Biochemist: This site on the mercuric resistance operon regulatory protein mixes carboxylates and arginines with nonpolar helical surface. How does an antibody cover it without paying too much to strip water from those charges?

The target sequence is: MTGMTIAGLAREGDVGVETIRYYQRRGLLDTPDRPINSGSGGGIRRYGPEDVRRLRFIRSAQGAGFTLEQIGELLALDATDDRARARELASERITVLDAKIEELERVRASLRHLAHECGNGSAGPCPILAAFDHA

The starting Fv is: VH: EVQLVQSGAEVKKPGSSVKVSCKASGYTFSSYRISWVRQAPGQGLEWMGVIAPGYDRTNYAQKFQGRVTITADESTSTAYMELSSLRSEDTAVYYCARRKGFGSRNLDYWGQGTLVTVSS VL: NFMLTQPHSVSESPGKTVTISCTRSSGSFGKNPAQWYQQRPGSAPTTVIYENNQRPSGVPDRFSGSIDSSSNSASLTISGLKTEDEADYYCQSHDSSTSSLVFGGGTKLTVL

Predicted starting complex, target first:
Amino acid sequence: MTGMTIAGLAREGDVGVETIRYYQRRGLLDTPDRPINSGSGGGIRRYGPEDVRRLRFIRSAQGAGFTLEQIGELLALDATDDRARARELASERITVLDAKIEELERVRASLRHLAHECGNGSAGPCPILAAFDHA
Amino acid sequence: EVQLVQSGAEVKKPGSSVKVSCKASGYTFSSYRISWVRQAPGQGLEWMGVIAPGYDRTNYAQKFQGRVTITADESTSTAYMELSSLRSEDTAVYYCARRKGFGSRNLDYWGQGTLVTVSS
Amino acid sequence: NFMLTQPHSVSESPGKTVTISCTRSSGSFGKNPAQWYQQRPGSAPTTVIYENNQRPSGVPDRFSGSIDSSSNSASLTISGLKTEDEADYYCQSHDSSTSSLVFGGGTKLTVL
């Protein structure tokens, strides 16, 4: 099996080629060697299923708010061999997310209250709009 | 490009220790494991152990437990393998190799090897 | 823990096809795929096949890999043999129970 091109990898990871190049520049993805004996100008770089898994992982970990440095550490872990360390990193991230959820829940409750007051209002400006008009 | 460059050949006496270095470049050192593999003259490849840089997690083959110590220095991107209580049967070429990781158990880049000769 | 068994040597003529076997004593290559390394005299090993059937960039397509679950074996096949293919070949897999890598004993390929 010849493997896929960088465009194929981009499709499998649902990202643009420039995102792959960025991860390669940051050392999170490899730049494979060009095939030998491909004629002048070298051959086309090929990527395997492990590159798809790694790309998808990097994207998911960024979505969860890990820094690229933290993603580098996670990439060295093995799900079967390093369970304790993986759990520790995930727990730290969950703690940060729980705090953010609490904050967002407070904001949502405040907006629900203002929306209720705006819906019940008879005259004068809507409390939602008044909350943003401080001048 | 990824490179692993090892320290030079060593001649040691029985009972002493050797420490081989492996300097990595061309990738994020903490994102990959480094394995050590040795090969006695005319013999096959023998896995010795591995380190996950960044938090110093190691795992050693049972045969070498108690005699091998694998360490890493993130600031210099260098892994080390130290083998103590050397015997003549420890004469071998010692390789470091990077594990691609995350679903792959392939050793995708290898150092050039370090010959350690143990003789009286 | 388990063993990987390879023939000690194989030989074949230039232009022909050779297959090197690697039999796993327990577990499966489906769960812990096979890697294949080529080692020329005086040189470090290099990967020619990984994850059972994948070729690294730069490895000629005359190298291929396969597994057979009924015999619990992996195979490296080299077609269109060239004299430069003369080398030692090692299969390798992972032992999940000990978190270690296991190598086969190696196969010396002679091209004559």

Structural biologist: Every structure and outcome here is computed, and none comes from an assay. HC and LC mark the antibody's heavy and light chains, each numbered sequentially, and residues without a chain label belong to the target. Each round is compared with the reference, the best design so far.

Biochemist: What does HC Arg105→Tyr do?

Structural biologist: It is predicted to weaken binding. In the starting design, this CDR-H3 arginine forms a salt bridge with Asp78. The variant has no reliable pose, so either the lost charge or the bulky ring could be responsible.

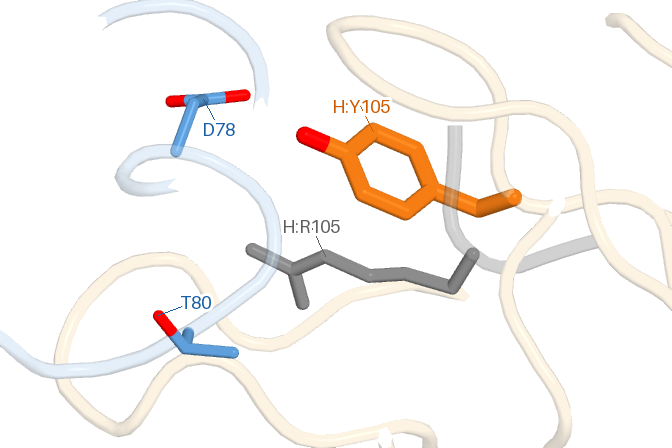
HC Arg105→Tyr is shown near Asp78 and Thr80, with the old side chain gray, the new one orange and target residues blue. The close-ups each come from a single predicted structure, whose polar contacts are dashed; the discussion ignores those that don't recur across predictions.

Biochemist: And HC Arg33→Ala, in CDR-H1?

Structural biologist: Predicted binding is about unchanged, so the reference stays. Arginine pairs with Asp81 and Asp82 and hydrogen-bonds to the Ala76 backbone, whereas alanine only grazes Ala79. The pose shifts, and new contacts, including HC Val50 against Thr80, may offset the losses.

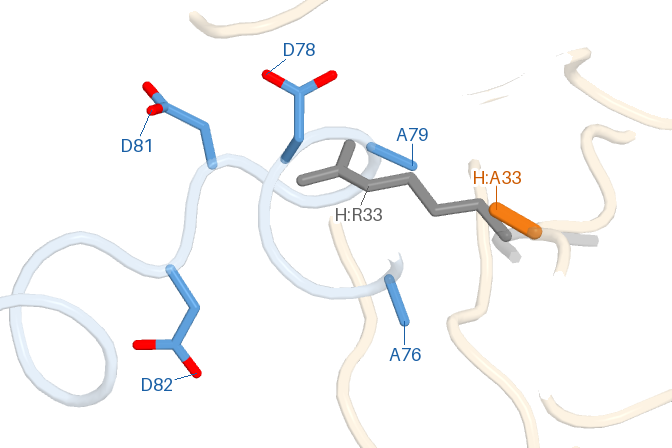
HC Arg33→Ala is shown with Ala76, Ala79, Asp81 and Asp82.

Biochemist: What about HC Tyr32→Met/HC Gly103→Asp/LC Ser57→Arg?

Structural biologist: The predicted effect is strongly negative. In the reference, HC Tyr32 hydrogen-bonds to Asp30 and Arg54, HC Gly103 brushes Arg53, and LC Ser57 meets Pro32 and the Asp33 backbone. Methionine cannot replace the tyrosine's hydroxyl, but with no dependable pose and simultaneous edits, the cause stays open.

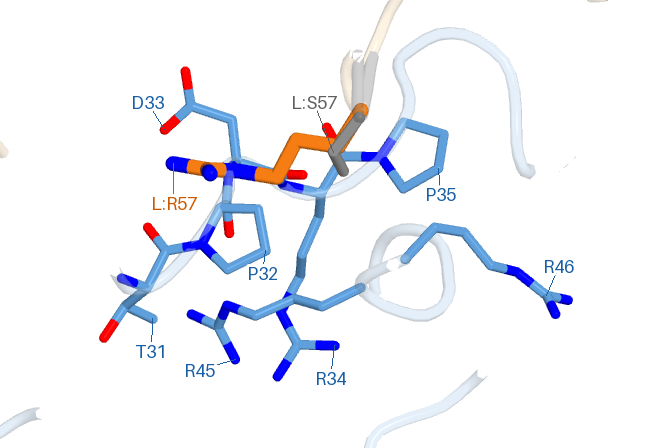
LC Ser57→Arg is laid onto the reference pose beside Pro32, Asp33 and Arg34.

Biochemist: How does HC Lys100→Arg/HC Phe102→Tyr/LC His94→Arg fare?

Structural biologist: That set is predicted to diminish binding. In CDR-H3, the lysine bridges Asp30, Glu50 and Asp51, and the phenylalanine rests against Phe57; LC His94 has no lasting contact. The variant's placement is uncertain. Keeping charge and aromaticity may not be enough if shape matters, though no single edit can be blamed.

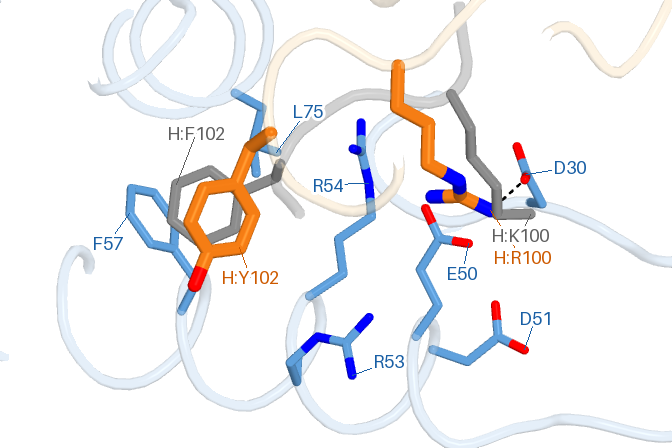
HC Lys100→Arg/HC Phe102→Tyr appears with Asp30, Glu50, Asp51 and Phe57.

Biochemist: And HC Arg99→Met?

Structural biologist: Its predicted effect is negative. This CDR-H3 arginine also pairs with Asp78. Methionine is long but neutral, so it plausibly gives up that attraction without a useful replacement, although no trustworthy pose shows this.

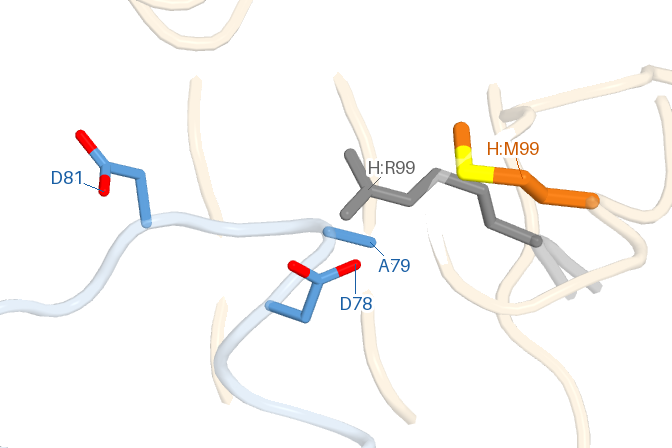
HC Arg99→Met is drawn with Asp78, Ala79 and Asp81.

Biochemist: What happens with HC Ser31→Tyr?

Structural biologist: It is predicted to strengthen binding, and this variant becomes the reference. The CDR-H1 serine reaches only Gly72, touching it and hydrogen-bonding to its backbone. Tyrosine lies across Gly27, Leu28, Gly72 and Leu75, while HC Ser104 gains contact with Glu50. Glycines leave room for a ring and leucines offer nonpolar surface, so broader packing probably outweighs the lost hydrogen bond.

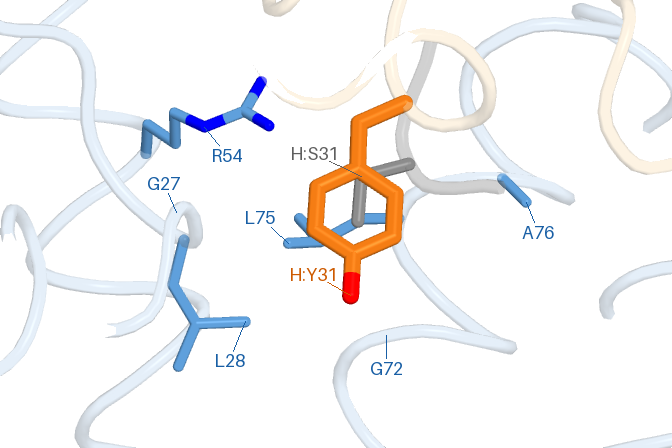
HC Ser31→Tyr is shown among Gly27, Leu28, Gly72 and Leu75.

Biochemist: And HC Tyr27→Asn, in the same loop?

Structural biologist: That edit is predicted to weaken binding sharply. The tyrosine only skims Asp30, and the variant cannot be placed reliably, so contacts do not explain it. The ring may support the loop's shape.

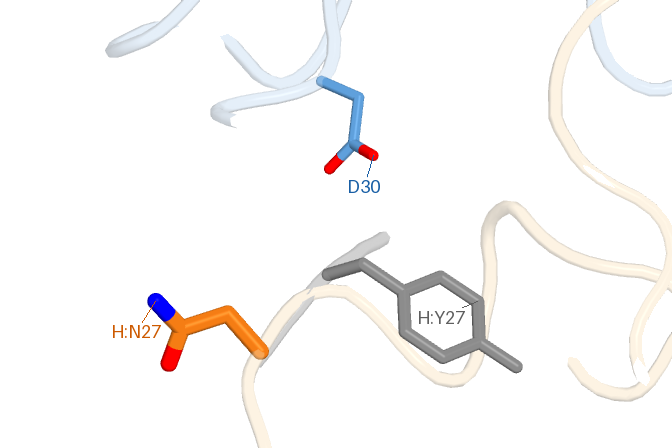
HC Tyr27→Asn appears beside Asp30.

Biochemist: What does HC Phe102→Tyr do alone?

Structural biologist: The predicted effect is strongly negative. Phenylalanine nestles among Arg53, Arg54, Phe57, Leu75 and Asp78, with its backbone hydrogen-bonded to Arg53. No convincing pose emerges for tyrosine. I infer that its hydroxyl either crowds the pocket or is buried without a partner.

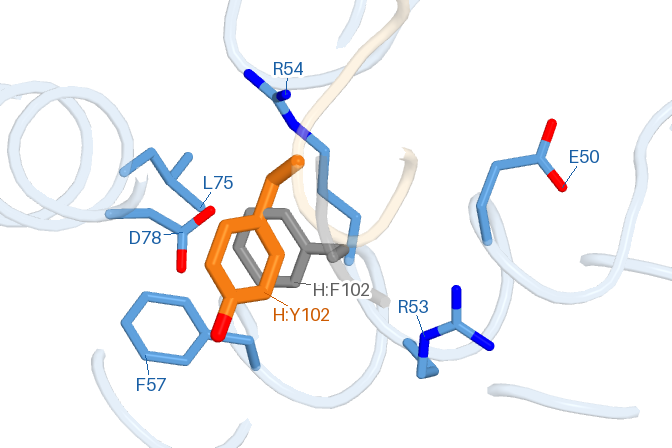
HC Phe102→Tyr is drawn with Arg53, Arg54, Phe57 and Leu75.

Biochemist: How about HC Arg105→Asn?

Structural biologist: It is predicted to boost binding and is carried forward. In the current reference, the arginine no longer pairs with Asp78 and merely brushes Asp81. Asparagine makes no persistent contact, and HC Tyr55 loses a hydrogen bond to the Glu73 backbone, so the contacts leave the gain unexplained. Perhaps a small polar residue suits this loop better than arginine or tyrosine.

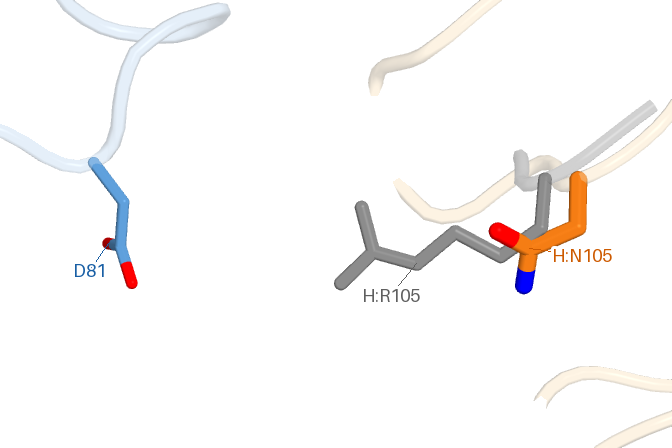
HC Arg105→Asn is shown near Asp81.

Biochemist: What comes of HC Tyr55→Glu/HC Arg57→Glu/LC Glu51→Thr?

Structural biologist: Together they are predicted to diminish binding greatly. In CDR-H2, HC Tyr55 hydrogen-bonds to Glu73 and covers Ala76, Leu77 and Thr80, while HC Arg57 pairs with Asp82. LC Glu51 bridges to Arg53, despite lying near Glu50. New carboxylates facing an acidic surface probably repel it, but the pose is unresolved, and lost packing or salt bridges could matter too.

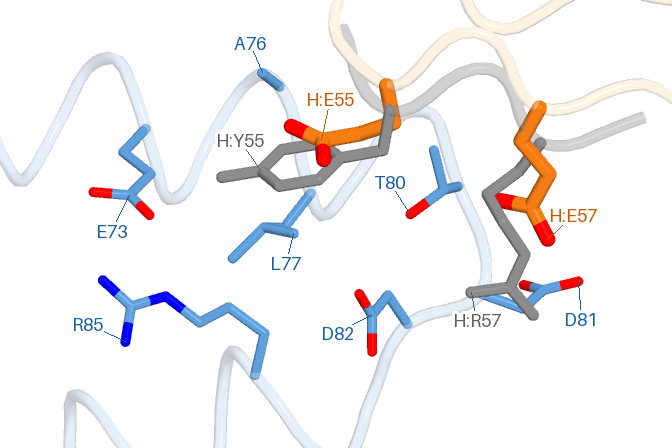
HC Tyr55→Glu/HC Arg57→Glu appears with Glu73, Leu77, Thr80 and Asp82.

Biochemist: And HC Tyr32→Ile/HC Gly101→Ala/LC Tyr50→Phe?

Structural biologist: A large negative effect is predicted. HC Tyr32 hydrogen-bonds to Asp30 and leans on Arg54. The framework residue LC Tyr50 hydrogen-bonds to Glu50, which HC Gly101 just reaches. The edits remove hydroxyls suited to carboxylates and may restrict CDR-H3, but I cannot separate these effects, and the variant has no settled pose.

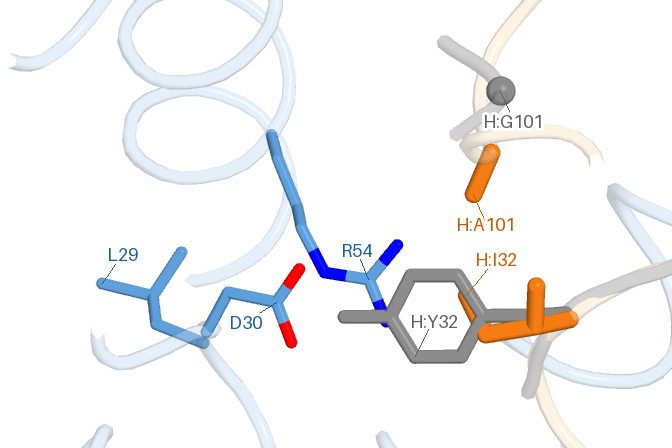
HC Tyr32→Ile/HC Gly101→Ala is laid onto the reference pose near Leu29, Asp30 and Arg54.

Biochemist: What about HC Arg99→Tyr?

Structural biologist: The predicted effect is roughly neutral, and the reference stands. By now this arginine has no stable target contact, and tyrosine finds none either. Unlike the earlier methionine edit, it has no salt bridge to forfeit, which may explain the tolerance. HC Arg33 does lose its hydrogen bond to the Ala79 backbone.

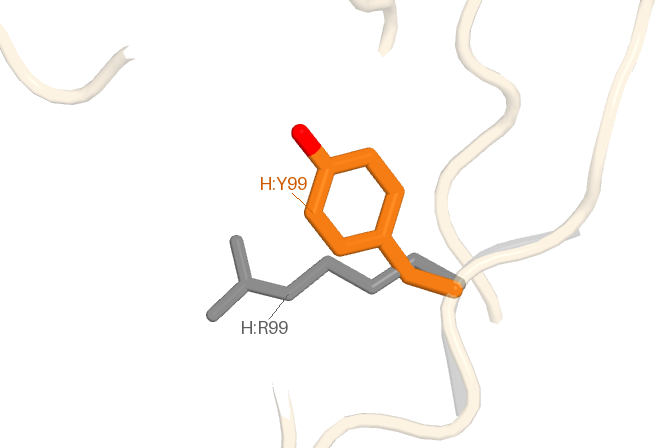
HC Arg99→Tyr is shown with no target residue close enough to draw.

Biochemist: What does HC Arg33→Ala do in this reference?

Structural biologist: Here it is predicted to weaken binding severely. Arginine lies against Ala79 and hydrogen-bonds to its backbone, while alanine hardly reaches it. The pose shifts, moving HC Tyr31 off Gly72 and Leu75 toward Leu29 and Asp30. Disturbing that ring, absent from the starting design, may be why the same edit now costs so much.

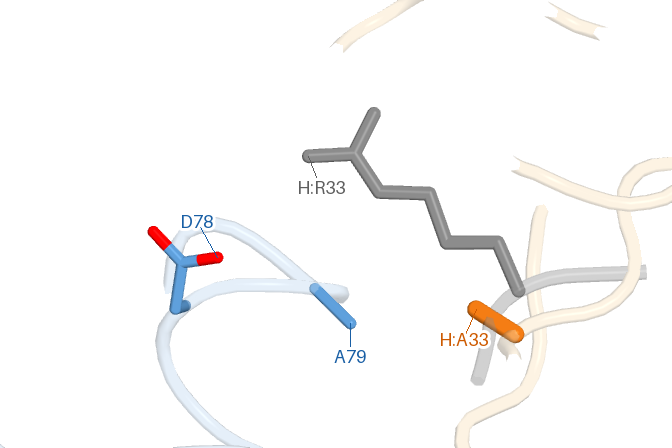
HC Arg33→Ala is drawn beside Asp78 and Ala79.

Biochemist: And HC Arg33→Ala/HC Tyr55→Leu/HC Arg99→Tyr?

Structural biologist: The predicted effect is positive, and all three edits enter the reference. HC Ala33 gives up the backbone hydrogen bond and only grazes Ala76 and Ala79, but HC Tyr99 and HC Val50 now press against Ala79. HC Leu55 contacts Glu73 and Leu77 without tyrosine's hydrogen bond. HC Tyr31 leaves Leu75 but gains Glu69 and a hydrogen bond from its backbone to Arg54. Alanine may make room for HC Tyr99, although no variant isolates that pairing or the leucine's share.

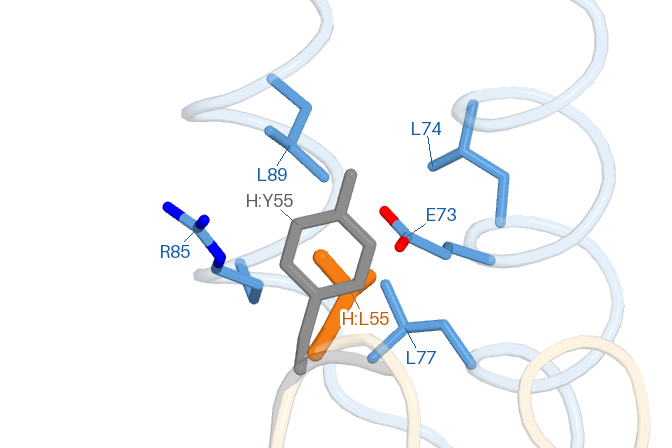
HC Tyr55→Leu is shown near Glu73, Leu77 and Arg85, with the old binder laid onto the new pose.

Biochemist: Which design ranks highest overall?

Structural biologist: The one carrying HC Ser31→Tyr/HC Arg33→Ala/HC Tyr55→Leu/HC Arg99→Tyr/HC Arg105→Asn. It is predicted to bind far better than the start, with a confidently modelled interface.

Its sequence is: VH: EVQLVQSGAEVKKPGSSVKVSCKASGYTFSYYAISWVRQAPGQGLEWMGVIAPGLDRTNYAQKFQGRVTITADESTSTAYMELSSLRSEDTAVYYCARYKGFGSNNLDYWGQGTLVTVSS VL: NFMLTQPHSVSESPGKTVTISCTRSSGSFGKNPAQWYQQRPGSAPTTVIYENNQRPSGVPDRFSGSIDSSSNSASLTISGLKTEDEADYYCQSHDSSTSSLVFGGGTKLTVL

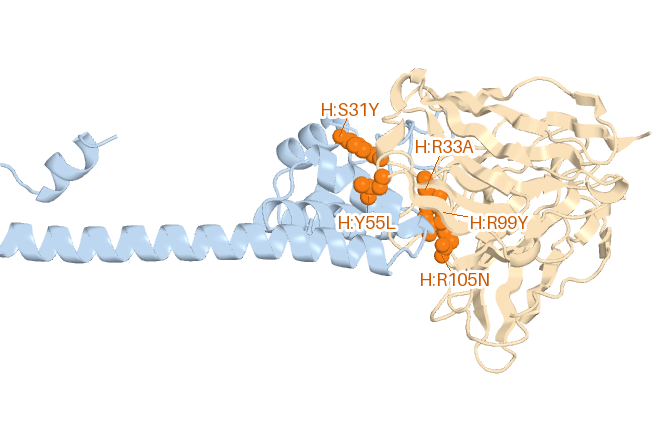
The whole final complex is shown with the target pale blue, the binder pale orange and side chains that differ from the start as orange spheres.

Biochemist: So what does this target want from a binder?

Structural biologist: The predictions favor tyrosine at HC 31, over Gly27, Leu28 and Gly72, and phenylalanine at HC 102, against Phe57 and Leu75. Along Ala76 to Thr80 they favor largely nonpolar cover from HC Val50, HC Ala52, HC Leu55 and HC Tyr99, the latter two introduced together with HC Ala33.

Matched polar groups surround that packing, though their individual worth is less certain. HC Arg98 and HC Lys100 pair with Asp30, HC Arg57 with Asp82, and LC Glu51 with Arg53, while HC Tyr32 and LC Tyr50 hydrogen-bond to Asp30 and Glu50, respectively.

The predictions disfavor a hydroxyl on the HC 102 ring, asparagine in place of HC Tyr27 and, more tentatively, acids at HC 55 and HC 57. They also argue against removing HC Arg33 alone from a design with HC Tyr31 and HC Asn105. Even on this acidic surface, an arginine's predicted value depends on its neighbours.